# Mutating a helical minibinder against a DUF1937 protein

The target is a DUF1937 domain-containing protein from Rhodobacterales: MMSDFDLPHVRNWDAPALDAYAGACLFHRDARLADVISHCRGRLSYLATPYSKIARYDDGEFDPTESLECAVRAARWARLLALEGITAVSPIIQAVEMVHADFIDQQLDPLDVQFWEGWCRPLLNASGTVIVPPISGWEYSDGIWVEVCEALRTQRRVFLIKPGEEFGGDE

The starting binder has 71 residues: MTIKEYVALRLATIIYEQAMQNAERIKDPVIRAKWEKQGERLYKLAAENPASPEIQDVLEELKRLAKEVFQ

The binder's first helix lies across two neighboring parts of the target. Its early turns meet a target helix running from Pro64 to Arg76, while its later turns meet a target loop carrying Phe103, Ile104 and Asp105. Salt bridges link binder Lys4, Arg10 and Arg25 to target Glu69, Glu97 and Asp105, respectively.

All structures and binding changes here are computational predictions, not experimental observations. Each design adds one mutation to the template, meaning the best binder so far, and is compared with it.

## 1. I3L

I3L is predicted to leave binding to the target about unchanged. Near the start of helix 1, binder Ile3 rests against target Val72 and Arg76. Leucine keeps Val72 and trades Arg76 for Glu69, while binder Lys4 gains a salt bridge to target Glu66. The two similarly sized hydrophobic side chains seem interchangeable, and the template keeps Ile3.

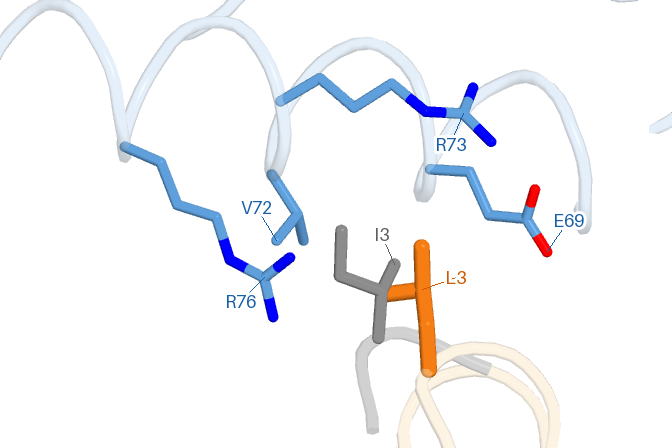
I3L near target Glu69, Val72, Arg73 and Arg76, with the old side chain gray, the new one orange and target residues blue. Only one of the repeated predictions is pictured each time, with dashes for its possible hydrogen bonds; a bond that most other predictions lack is treated as absent in the text.

## 2. Q18Y

With Q18Y, the modelled complex stays about as stable as before. Binder Gln18, in helix 1, hydrogen-bonds to the backbone of target His100, Ala101 and Phe103. Tyrosine instead leans on target Ile104 and hydrogen-bonds to Asp105, and binder Leu11 and Ile14 lose touch with target Phe103. The new contacts may roughly repay those lost. Gln18 stays.

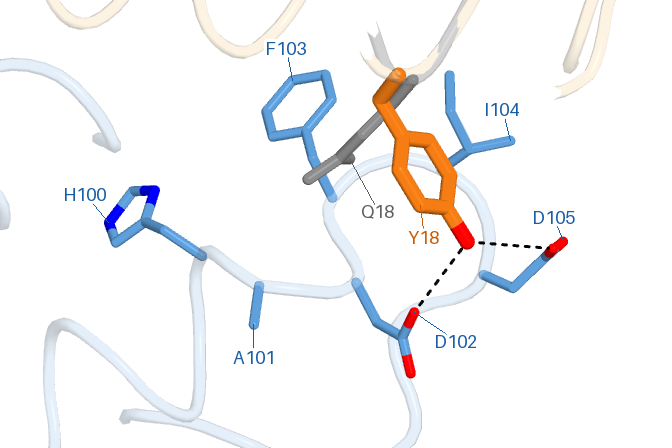
Q18Y beside target residues His100 through Asp105.

## 3. R10K

The R10K form of the binder is expected to grip the target about as tightly. Lysine reproduces both contacts of this helix 1 arginine, lying against target Leu68 and pairing with Glu97. A positive charge on a long stem appears sufficient, even though binder Leu11 and Ile14 come away from target Phe103. The mutation is not kept.

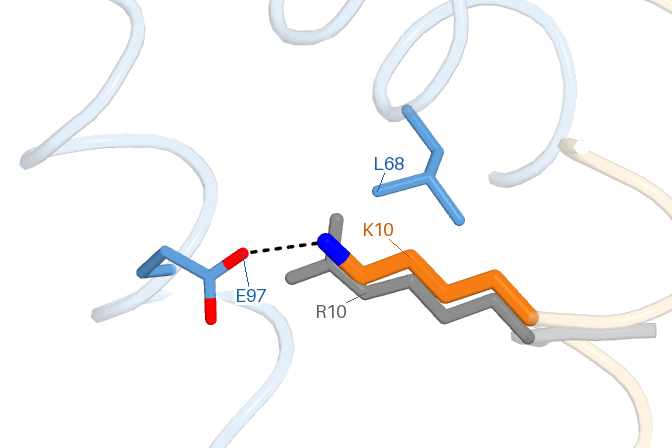
R10K with target Leu68 and Glu97.

## 4. M1Q

M1Q likely makes the binder neither tighter nor looser than the template, according to the model. The binder's N-terminal methionine has no steady target contact, and glutamine only grazes target Arg76. This position probably contributes little, so Met1 remains.

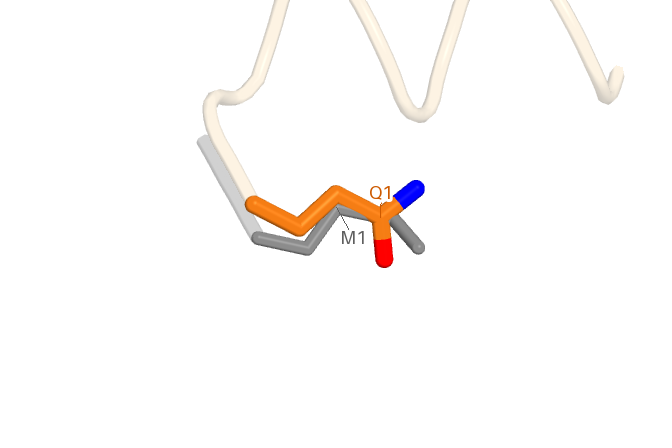
M1Q, with no target residue close enough to draw.

## 5. L11S

L11S weakens predicted binding to the target. Binder Leu11 sits midway along helix 1 and touches target Pro64, Thr65 and Phe103, spanning both parts of the site. The serine design cannot be placed reliably on the target, but a small polar side chain would plausibly leave this largely hydrophobic space unfilled. Leu11 stays.

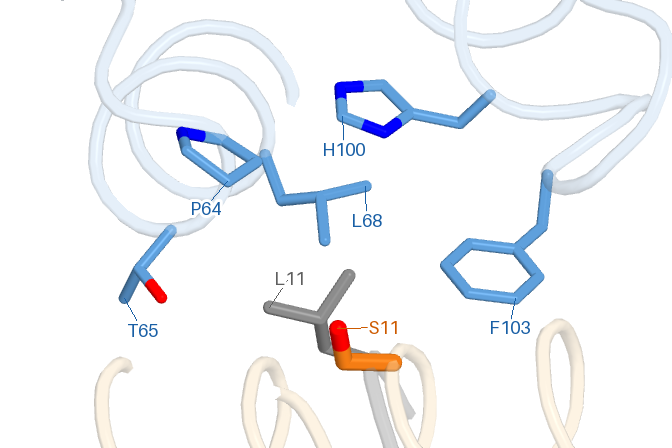
L11S among target Pro64, Thr65, Leu68, His100 and Phe103.

## 6. I3D

With I3D, the computed complex holds together about as well as before. Aspartate replaces the binder's packing against target Val72 and Arg76 with a salt bridge to Arg76, and several contacts shift farther along helix 1. Charge pairing can apparently stand in for hydrophobic contact here. The template is unchanged.

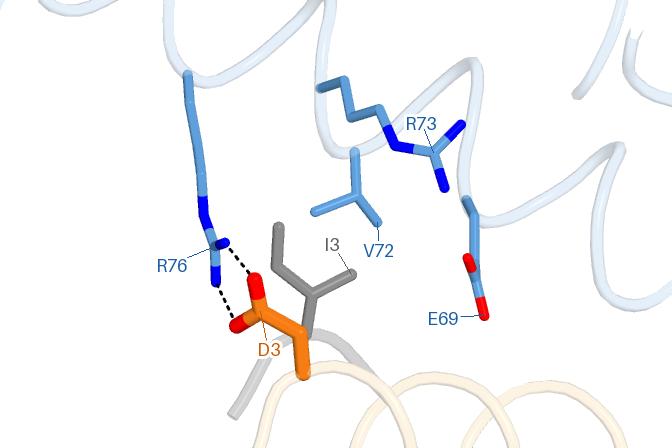
I3D near target Glu69, Val72, Arg73 and Arg76.

## 7. I3Y

The I3Y form is predicted to grip the target less tightly. No dependable bound structure shows what replaces isoleucine's contacts with target Val72 and Arg76. Since leucine and aspartate are both tolerated, the aromatic ring may simply be too bulky against the target helix. Ile3 is retained.

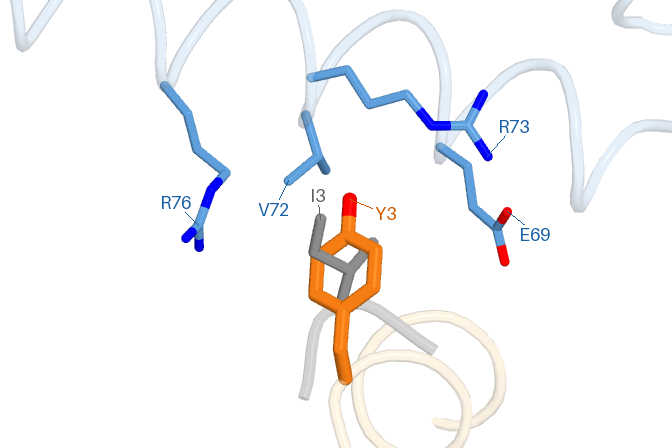
I3Y alongside target Glu69, Val72, Arg73 and Arg76.

## 8. Q18M

In the model, Q18M likely makes a looser binder than the template. Methionine is about as long as glutamine but lacks the amide that bonds to the target backbone at His100, Ala101 and Phe103. Its binding geometry is uncertain, though it may lose those bonds without the compensation that tyrosine finds. The design is dropped.

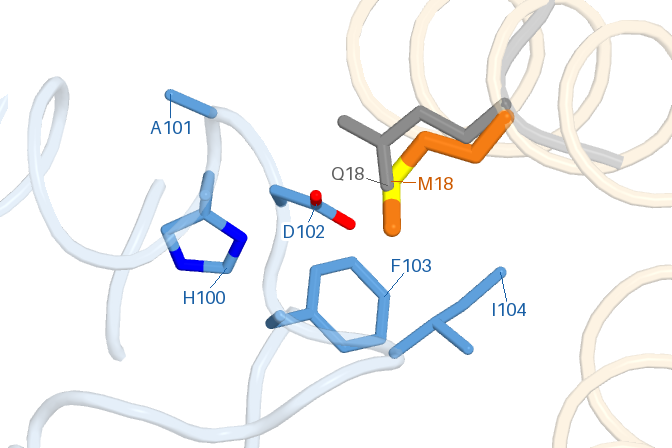
Q18M beside target residues His100 through Ile104.

## 9. K44R

K44R is computed to strengthen binding to the target. The position lies in binder helix 2, where neither lysine nor arginine makes a steady target contact, so the contacts do not explain the gain. K44R becomes part of the template.

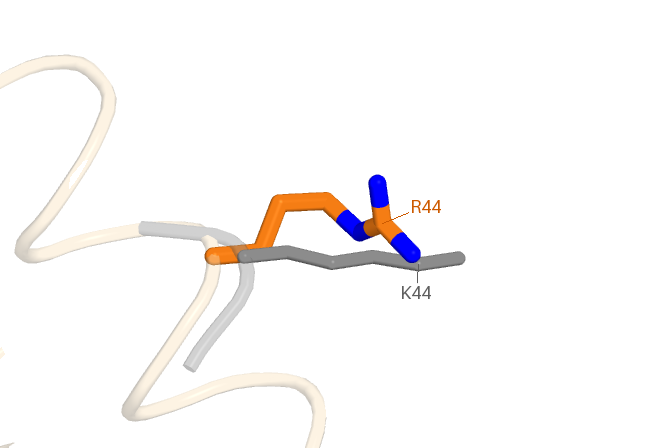
K44R, with no target residue within drawing range.

## 10. Q18F

Owing to Q18F, the predicted complex weakens greatly. Phenylalanine cannot make glutamine's hydrogen bonds to the target backbone, and no trustworthy bound arrangement emerges. It also lacks the hydroxyl of tyrosine, which is tolerated in the earlier template and bonds to target Asp105. That suggests a ring is costly here unless it brings a polar contact. Gln18 stays.

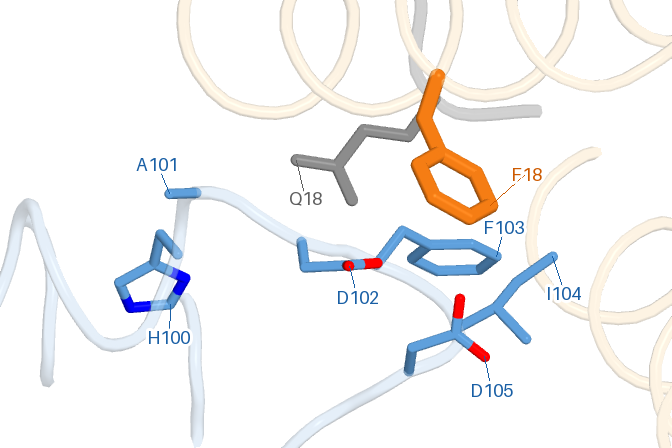
Q18F next to target residues His100 through Asp105.

## 11. L11M

The L11M form is expected to hold the target less tightly. Methionine keeps leucine's contact with target Phe103 and reaches Leu68, but gives up Pro64 and Thr65. Taken with L11S, this suggests that the position needs leucine's branched shape as well as its hydrophobicity. The template keeps Leu11.

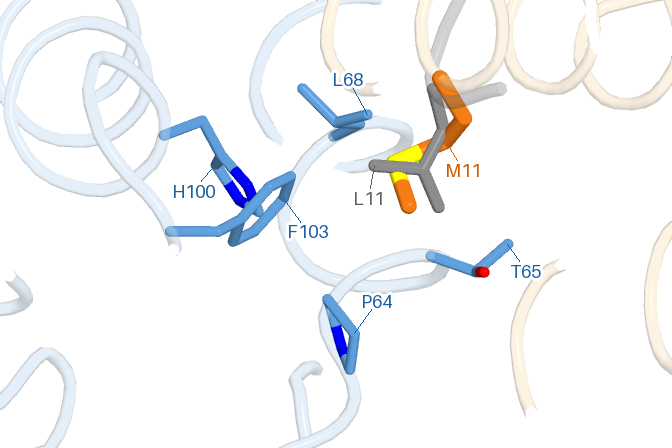
L11M among target Pro64, Thr65, Leu68, His100 and Phe103.

## 12. R25H

R25H is predicted to make a looser binder than the template. Binder Arg25, late in helix 1, forms a salt bridge with target Asp105. Histidine, shorter and mostly neutral, finds no lasting partner, and binder Asn22 also loses contact with target Ile104. The missing charge pair is a probable cause, and Arg25 stays.

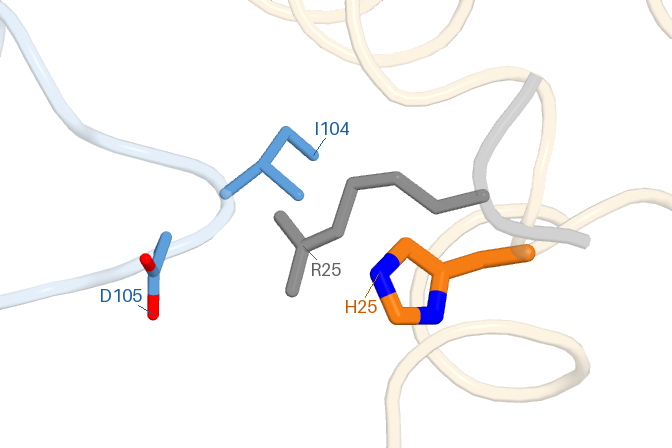
R25H with target Ile104 and Asp105.

## 13. G39A

G39A strengthens modelled binding to the target. Neither residue makes a steady target contact from this spot in helix 2, and the only added contact is between binder Ile3 and target Arg73. Alanine favors helices much more than glycine does, so it may steady the fold behind the interface. G39A joins K44R in the template.

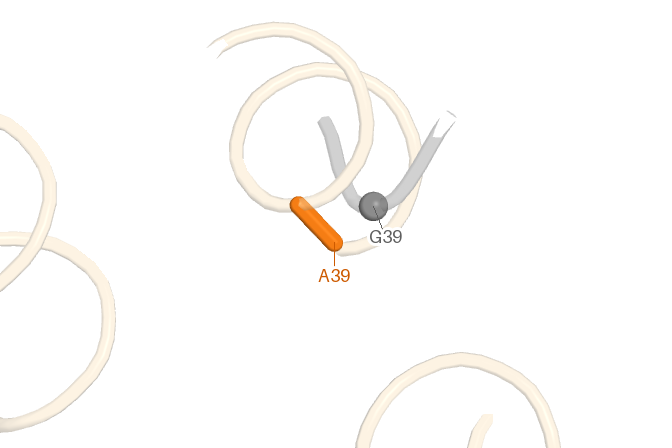
G39A, with no target residue near enough to show.

## 14. V7T

Owing to V7T, the computed complex weakens. Binder Val7, in helix 1, nestles against target Thr65, Leu68, Glu69 and Val72. Threonine loses Thr65 but adds a hydrogen bond to Glu69, and binder Lys4 ends up near the like-charged target Arg73. The new bond may not repay the cost of burying a hydroxyl. Val7 is retained.

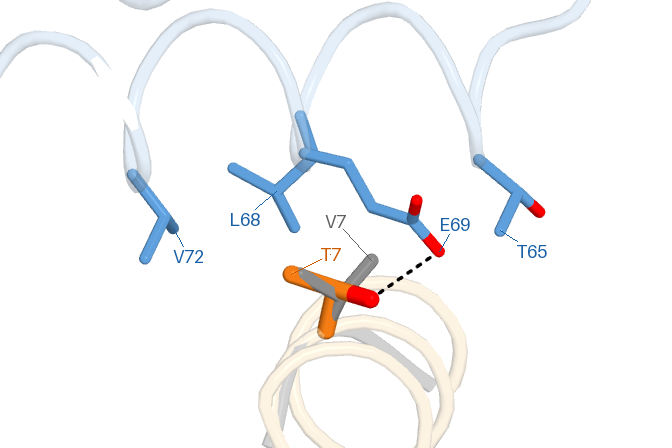
V7T against target Thr65, Leu68, Glu69 and Val72.

## 15. R25N

The R25N form is predicted to grip the target far less tightly. Asparagine is short and neutral, so it cannot reproduce arginine's salt bridge to target Asp105, and the design has no reliable placement. As with histidine, the loss of reach and charge is a plausible reason. Arg25 remains.

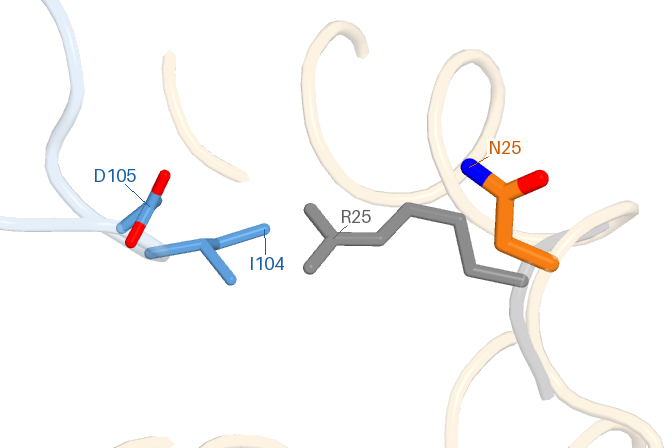
R25N near target Ile104 and Asp105.

## 16. Q18L

Q18L likely leaves the modelled binder neither tighter nor looser than the template. Leucine gives up the backbone hydrogen bonds and only brushes target His100, Phe103 and Ile104. Binder Leu11 and Ile14 lose target Phe103, and binder Arg25 loses its salt bridge.

Meanwhile, binder Lys4, Ile14 and Leu59 gain packing against target Glu69, His100 and Pro64, respectively. This rearrangement may offset the losses, which would mean that neither the hydrogen bonds nor the salt bridge is indispensable. The template keeps Gln18.

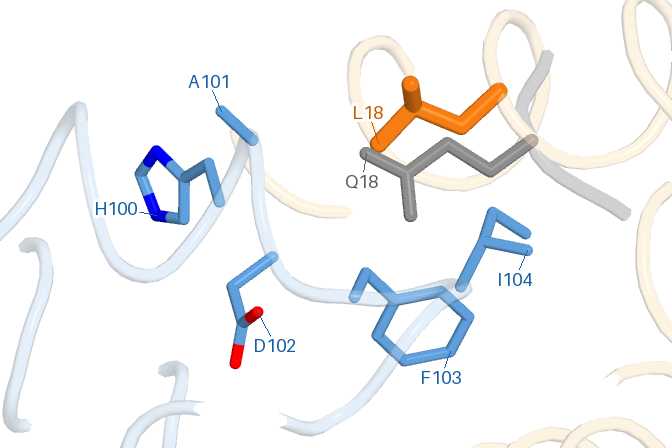
Q18L beside target residues His100 through Ile104.

## 17. E60K

E60K is predicted to strengthen binding to the target. Binder Glu60, in helix 3, has no steady partner on the target, whereas lysine lies against target Tyr57. Binder Gln56 also regains a hydrogen bond to target Thr65. Lysine's long chain suits an aromatic neighbor, and the charge reversal may help near this acidic stretch of the target. E60K is kept.

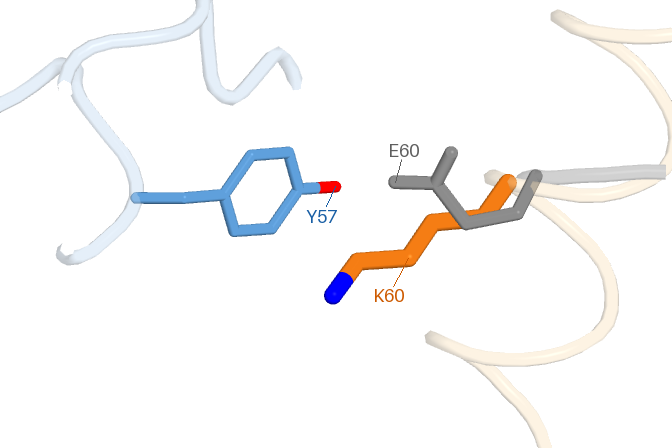
E60K with target Tyr57.

## What this target wants from a binder

The best design combines G39A, K44R and E60K: MTIKEYVALRLATIIYEQAMQNAERIKDPVIRAKWEKQAERLYRLAAENPASPEIQDVLKELKRLAKEVFQ

It is predicted to bind far better than the starting binder, and its interface is modelled with confidence.

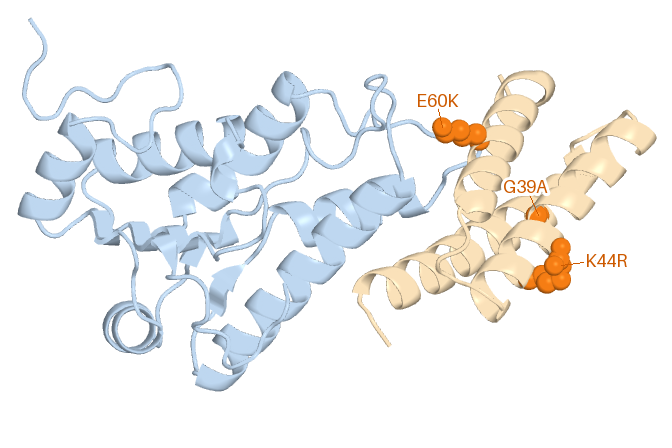
The final complex, with the target pale blue, the binder pale orange and the G39A, K44R and E60K side chains as orange spheres.

Helix 1 carries most of the interface, and the predictions favor preserving its hydrophobic center. That means binder Val7 against the target helix around Leu68, and binder Leu11 between target Pro64, Thr65 and Phe103. The polar replacements tried at these positions fare worse, as does methionine at 11. Binder Ile14 and Ile15 also cover target Phe103, and binder Asn22, Trp35 and Phe70 surround target Ile104, although no mutation tests them.

Around that center, the predictions favor arginine at binder position 25, facing target Asp105, over histidine and especially asparagine. Either arginine or lysine serves at position 10, facing target Glu97. Glutamine at 18 suits the target's backbone; tyrosine and leucine are tolerated, but methionine and especially phenylalanine are best avoided. Position 3 accepts isoleucine, leucine or aspartate and disfavors tyrosine.

The predicted gains all come from outside helix 1. Helix 2 does better with helix-favoring alanine at 39 and, for unclear reasons, arginine at 44. Helix 3 does better with lysine at 60, in an arrangement where binder Gln56 and Lys60 meet target Tyr57 and binder Lys63 pairs with target Glu61.